A lone arginine stands among the tyrosines, leucines and small polar residues of this binding site. It belongs to the target, an aryl-sulfate sulfotransferase N-terminal domain-containing protein from Bacillota, and the binder facing it is a 124-residue nanobody.

Target sequence, possibly a single domain: MTNPYGTNTTSVYMYFKTSDELQATYTIHCEGYNDFSRTLNNNTLSGYTTNHEYLLVGAISGQINTITVTLTNKQGNPVDTLSWSYNAPSLQGGD

Starting nanobody: QVQLVESVGGLVQPGDSLRLSCAASGPGGPPYVMAWFRQVPGKEREFVSHILLLGTTYYADSVEGRFTISRDSAKRTVYLQMNTLAPEDTAAYYCAALWLTEDPGPRPSDYESWGQGTLVTVSS

Predicted complex (target, then binder):
């Protein structure tokens, strides 16, 4: 069985608070690669929370990745979107 | 290889408290998730609680308000403070750890390392 995160990926740690209970979904876009997306449900009920502590997996090592986080309320409406570029470090050295 | 070592459990009376600890030793950094599970013979392992690296906690409904999970400052030891114990809390308690996930959850199969388990008996 292959590692679901792959050997050529890195992770981004993210921590933030919101005033409302919101669910986060993230997408990683890297030129030349398929998009990677997950809904963040830290244990259980629905993933709606005010305290957001996540490890975002799937950034392509040694590449510039665009990471987009969309926050959705309990009615299913997106209420905020954050997007930024992440220059992921190389894992293999000298590549 | 990472090893998880739980403290000794015990035999207590209903209404008593007991504190369990579990230390993760070995290579690598501290686990992102540390968790407690419990198991009664003949049943599947049941999620009790977990705690993330910065202290975010989650509890099963059956223990919320009575049990408290915490981590030490080095993030390698997890504790479970069990208050107001009842006979239904009798089980083998297992520590578990998980380093890489985007969705920490209650499924035992997602956890990467396990302790040997420690027995807690609450007399009826």

The structures and outcomes here are all computed, so read every change in binding as a prediction, not a measurement. Each step edits the template, meaning the best design so far. Numbering runs sequentially along each chain rather than following an antibody scheme.

## Step 1: L53N

The binder's L53, in CDR2, hydrogen-bonds through its backbone to target E53. Can asparagine take its place? Predicted binding is greatly reduced, with no reliable bound arrangement. Asparagine offers the same backbone, so that bond alone does not explain the loss.

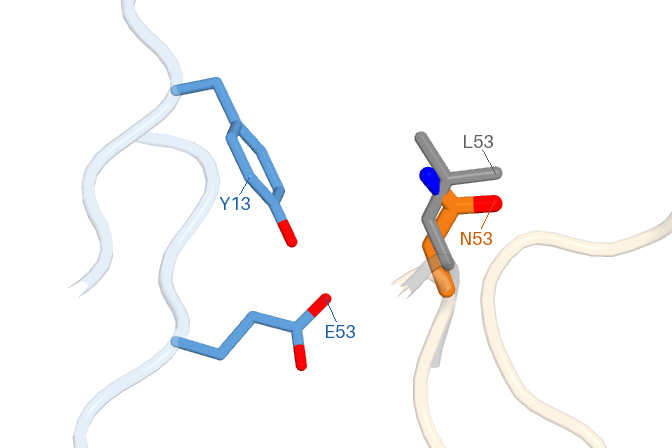
L53N near target Y13 and E53, with the old side chain gray, the new one orange and target residues blue. The close-ups each come from a single predicted structure, whose polar contacts are dashed; the text goes by what most predictions agree on, which may be fewer bonds.

## Step 2: L100K

In CDR3, L100 rests against target Y5 and V57. What does lysine do here? Predicted binding is improved, and L100K joins the template. K100 leaves V57 but keeps Y5, adding hydrogen bonds to the target's T9 side chain and the backbone of G6 and T9. Binder E102 also gains packing against target Y5, Y26 and L40. Lysine probably suits this loop because its carbon chain can lie along a ring while its amine reaches polar groups.

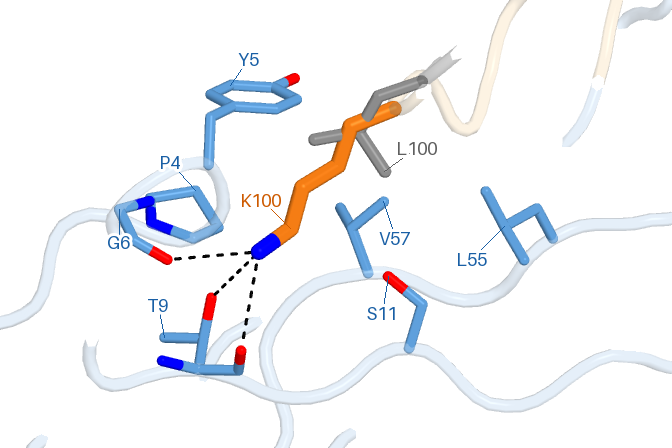
L100K beside target Y5, G6, T9 and V57.

## Step 3: E102F

Binder E102 forms a salt bridge with R38, the site's arginine, hydrogen-bonds to Y5 and nestles among Y26, L40 and V57. How does phenylalanine fare? The predicted effect is strongly negative. No dependable complex emerges, plausibly because the ring supplies neither the charge nor the hydrogen bond.

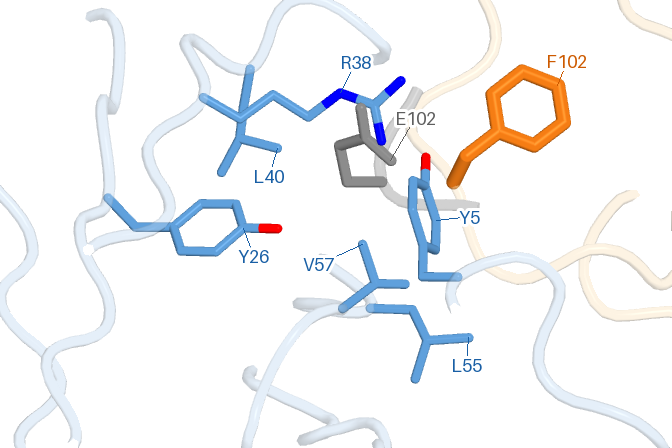
E102F among target Y5, Y26, R38 and L40.

## Step 4: H50W

H50, at the start of CDR2, touches target N43. What happens with the larger tryptophan? The edit is predicted to be beneficial and is carried forward. W50 lies against target N42 instead, while binder Y58 gains contact with target T44 and binder D103 hydrogen-bonds to the N42 backbone. The broader ring may seat the nanobody better against this loop.

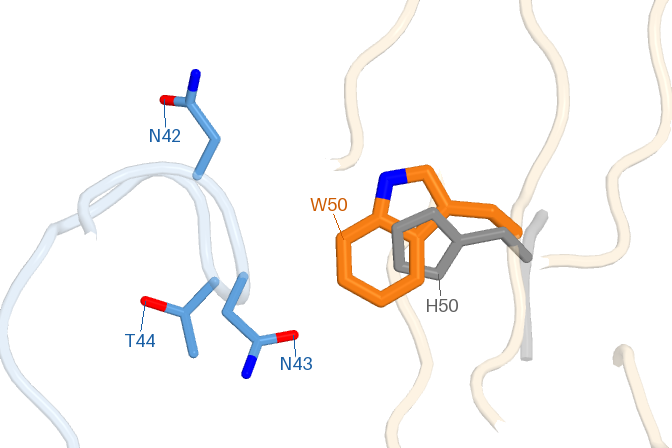
H50W next to target N42, N43 and T44.

## Step 5: P104Q

CDR3's P104 only grazes target N42 and N43. Can it become glutamine? Predicted binding is sharply reduced, and the binder's placement is uncertain. Such light contacts explain little, but proline's rigidity may hold CDR3 in shape.

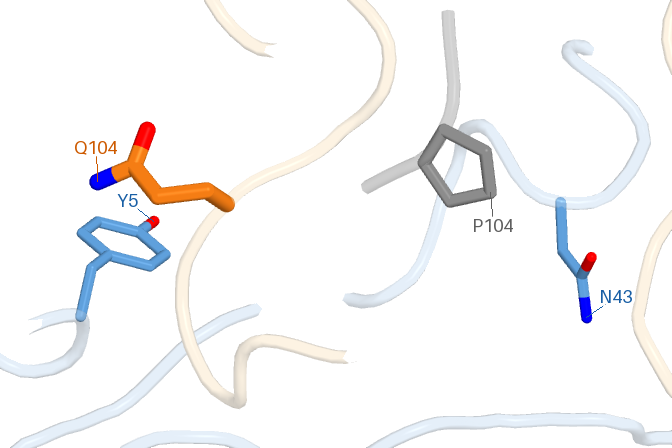
P104Q overlaid on the template's pose, near target Y5 and N43.

## Step 6: Y32D, L52H and L53F

CDR1's Y32 lies against target Y13, Y54 and L55 and hydrogen-bonds to the backbone of E53 and L55. Binder L52 touches E53, while L53 meets Y13 and bonds to E53 through its backbone. What if they become aspartate, histidine and phenylalanine, respectively? The combination is predicted to be highly deleterious and yields no convincing complex. Losing the tyrosine is a plausible cause, but the edits cannot be separated.

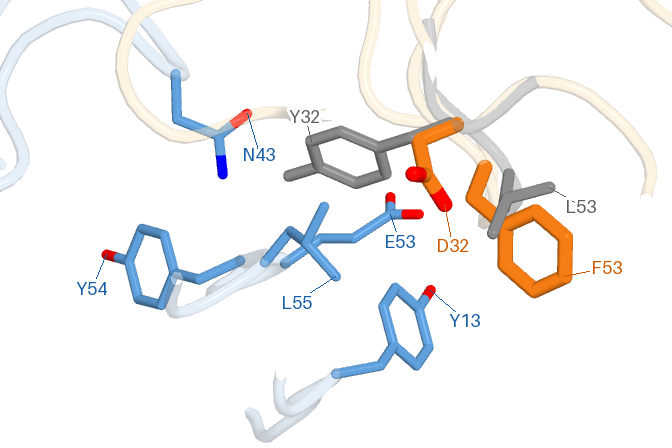
Y32D and L53F overlaid on the template's pose, by target Y13, E53, Y54 and L55.

## Step 7: Y32T, T56S and D103E

Besides Y32's grip on the target's E53 strand, binder T56 hydrogen-bonds to N51 and E53, and binder D103 to the N42 backbone. Can threonine, serine and glutamate fill these roles? This variant is far inferior by the score, with no trustworthy placement. Threonine probably cannot span tyrosine's contacts, though either conservative edit could also contribute.

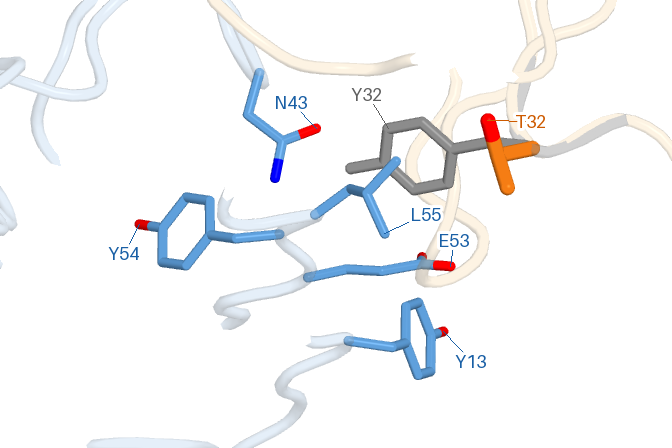
Y32T overlaid on the template's pose, by target Y13, E53, Y54 and L55.

## Step 8: W99R

W99 in CDR3 just brushes target L55. Does a switch to arginine matter? The predicted effect is negative. R99 makes similarly faint contact, so the contacts offer no explanation.

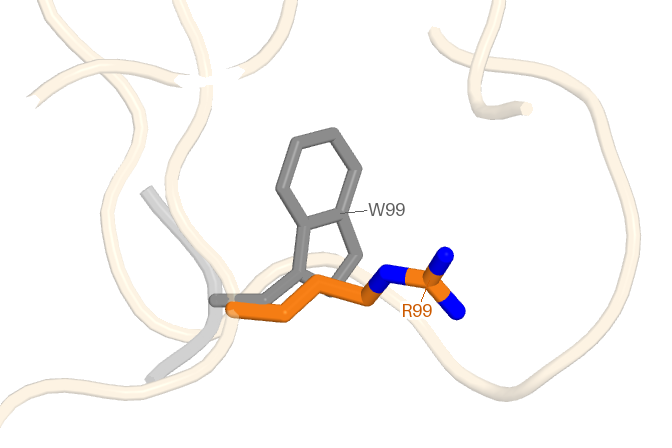
W99R, with no target residue close enough to draw.

## Step 9: K100L

Binder K100 leans on target Y5 and hydrogen-bonds to G6 and T9. With W50 present, how does the original leucine compare? Predicted binding is reduced, so lysine stays. L100 touches target N3 instead, and binder E102 loses its packing against Y5. The missing hydrogen bonds are a likely cause.

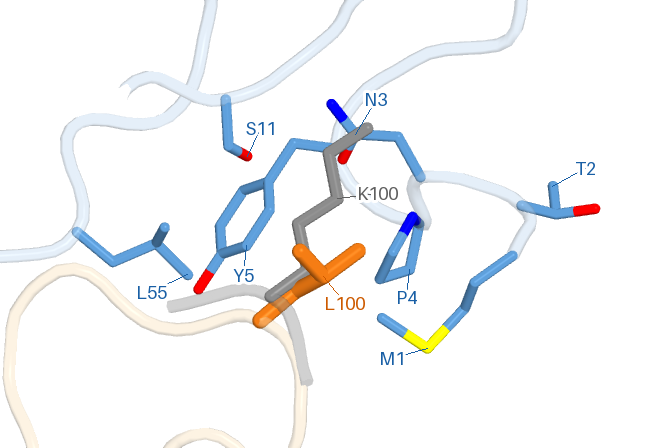
K100L near target N3, P4 and Y5.

## Step 10: L54Y

CDR2's L54 sits against target Y13, Y15 and E53, with a backbone hydrogen bond to E53. What comes of putting tyrosine there? The edit is predicted to be severely deleterious, leaving the binding geometry unresolved. A rigid, bulky ring may not fit beside the target's own tyrosines.

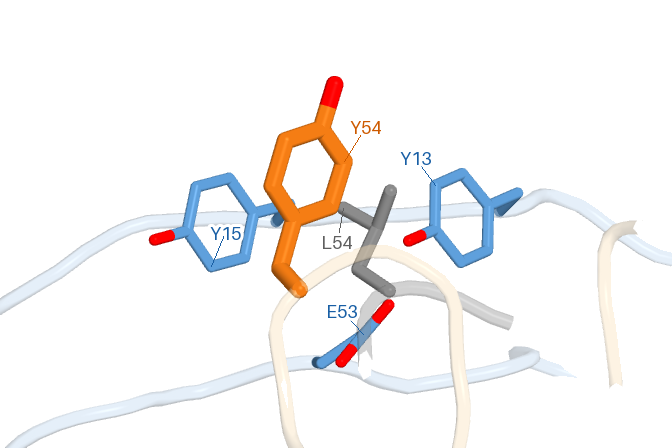
L54Y beside target Y13, Y15 and E53.

## Step 11: Y58S, K100H and P104Y

Binder Y58 contacts target T44 and L45, K100 bonds to G6 and T9, and P104 skims N42 and N43. How do serine, histidine and tyrosine perform in their places? Predicted binding is greatly reduced, and no clear pose results. Lost packing, lost hydrogen bonds or a looser CDR3 could each be responsible.

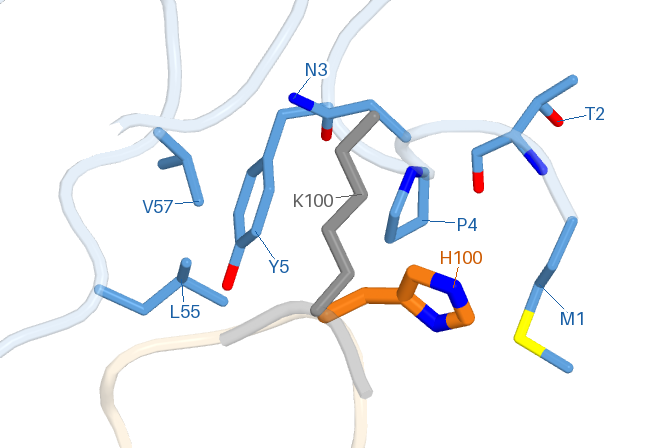
K100H near target N3, Y5, L55 and V57.

## Step 12: Y32T, T56S and E102S

Binder Y32 and T56 both bond to target E53, while binder E102 pairs with R38. What if all three shrink? The predicted effect is strongly negative, without a credible bound structure. The first two edits also appeared in step 7, so the loss cannot be pinned on the missing acid.

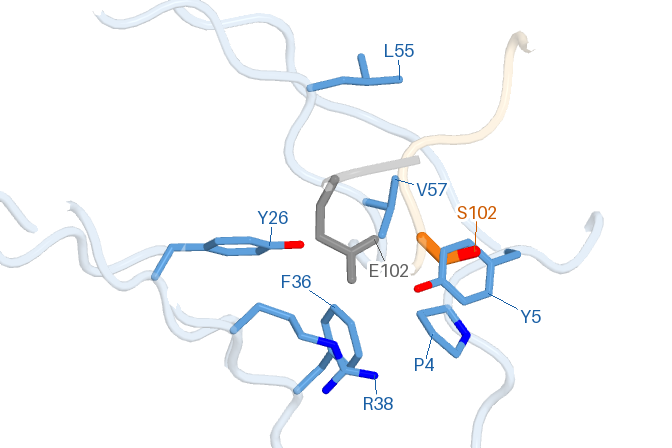
E102S overlaid on the template's pose, among target Y5, Y26 and R38.

## Step 13: P30N, L54M and E102D

CDR1's P30 has no lasting target contact. Binder L54 touches target Y13, Y15 and E53, and binder E102 engages R38, Y5 and their neighbors. What do asparagine, methionine and aspartate bring? The variant is superior by the score, and all three edits enter the template.

D102 keeps the salt bridge and the Y5 hydrogen bond, gives up target L40 and adds a hydrogen bond to Y26. Binder D103 trades its N42 bond for a salt bridge with R38. M54 retains Y15 and E53 but not Y13, N30 still has no steady partner, and binder Y58 loses target L45. Better polar pairing around R38 may explain the gain, although no edit is tested alone.

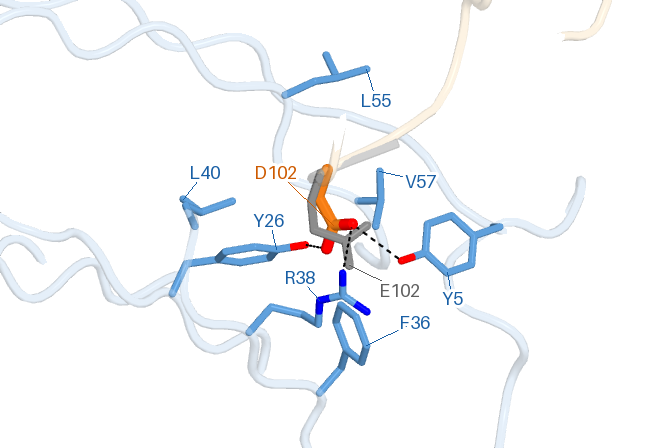
E102D among target Y5, Y26, R38 and L40.

## Step 14: D102Y

Binder D102 pairs with target R38 and hydrogen-bonds to Y5 and Y26. Can tyrosine substitute? Predicted binding is steeply reduced. Y102 fits against target Y5, L55 and V57 and even hydrogen-bonds to R38, but the salt bridge and the bonds to the tyrosines disappear. Packing apparently cannot replace the carboxylate.

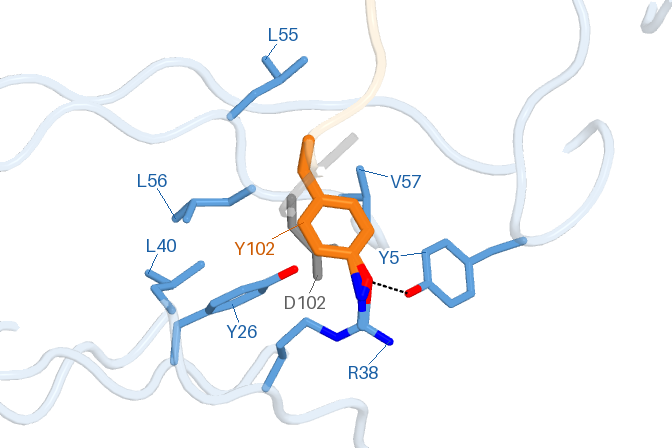
D102Y among target Y5, Y26, R38, L55 and V57.

## Step 15: W99R, K100D and D102E

In CDR3, W99 brushes target L55, K100 bonds to G6 and T9, and D102 links R38, Y5 and Y26. What follows when they become arginine, aspartate and glutamate? The set is predicted to be deleterious. R99 still only grazes L55, and D100 bonds to target S11 instead. E102 keeps the salt bridge without the tyrosine bonds, while binder D103 loses its bridge to R38. Earlier steps suggest the cost may be shared.

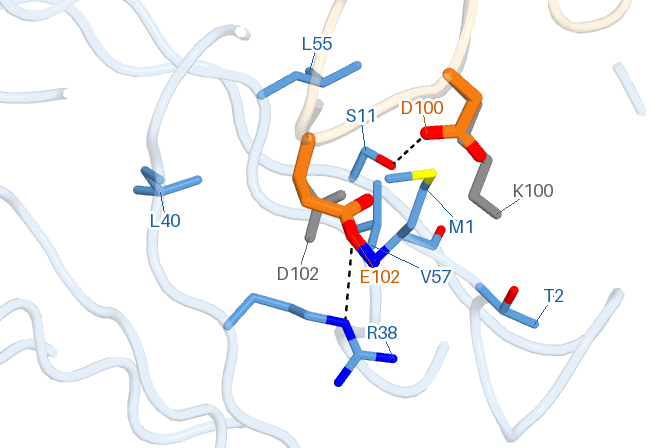
K100D and D102E near target S11, R38, L40 and V57.

## Step 16: T101E

CDR3's T101 makes only glancing contact with target Y5, L55 and V57. How is glutamate received? The predicted effect is heavily negative, and the binder cannot be placed with confidence. A longer, charged side chain probably sits poorly beside these largely nonpolar neighbors.

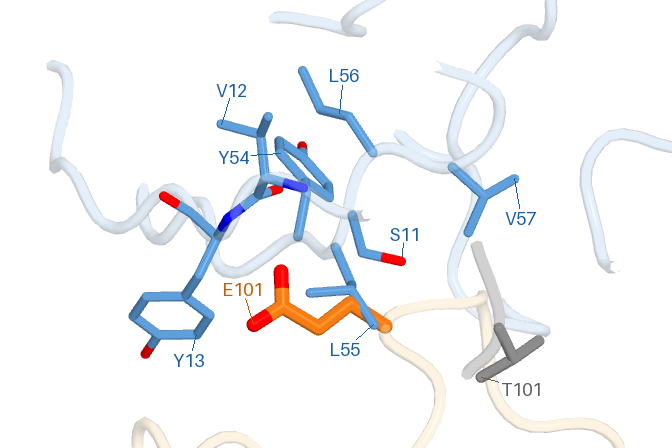
T101E overlaid on the template's pose, near target S11, L55 and V57.

## Step 17: L52R

CDR2's L52 rests on target E53. What does arginine do beside that acid? It proves far inferior by the score, with no well-defined complex. Despite the opposite charges, arginine may crowd the hydrogen bonds CDR2 already makes to E53.

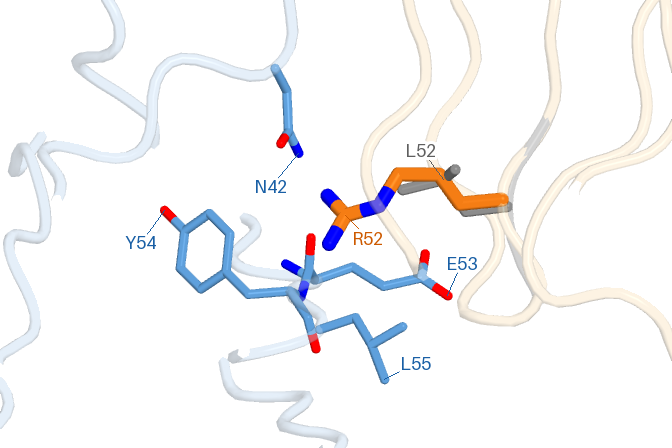
L52R overlaid on the template's pose, near target N42, E53 and Y54.

## What this target wants

The best design comes from step 13 and carries P30N, H50W, L54M, L100K and E102D. Its predicted binding is greatly improved over the start, and its interface is modeled with confidence.

Final nanobody: QVQLVESVGGLVQPGDSLRLSCAASGPGGNPYVMAWFRQVPGKEREFVSWILLMGTTYYADSVEGRFTISRDSAKRTVYLQMNTLAPEDTAAYYCAALWKTDDPGPRPSDYESWGQGTLVTVSS

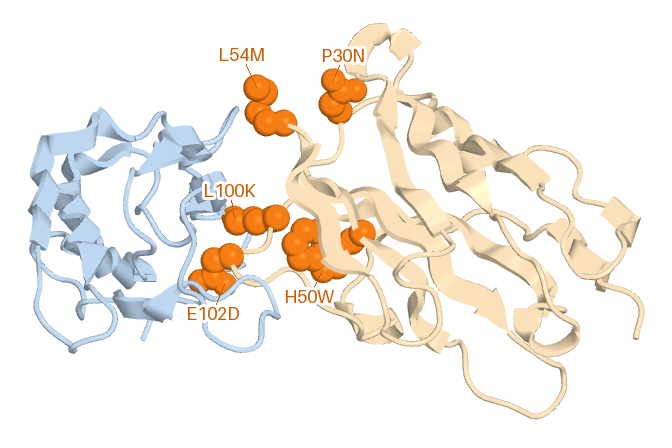
The final complex, with the target pale blue, the binder pale orange and side chains that differ from the start as orange spheres.

In CDR3, the predictions favor an acid at 102 facing target R38, Y5 and Y26. The best design uses aspartate there, supported by binder D103. They also favor lysine at 100 to reach target G6 and T9, and tryptophan at 50 in CDR2 against target N42.

Along the target's E53 strand, the predictions favor keeping binder Y32, L52, L53 and T56 for their packing and hydrogen bonds, with a flexible nonpolar residue, leucine or methionine, at 54. They argue against aromatics at binder position 102, tyrosine at 54, asparagine at 53 and arginine at 52. Light contact is no invitation to edit, either: W99R, T101E and P104Q each reduce predicted binding.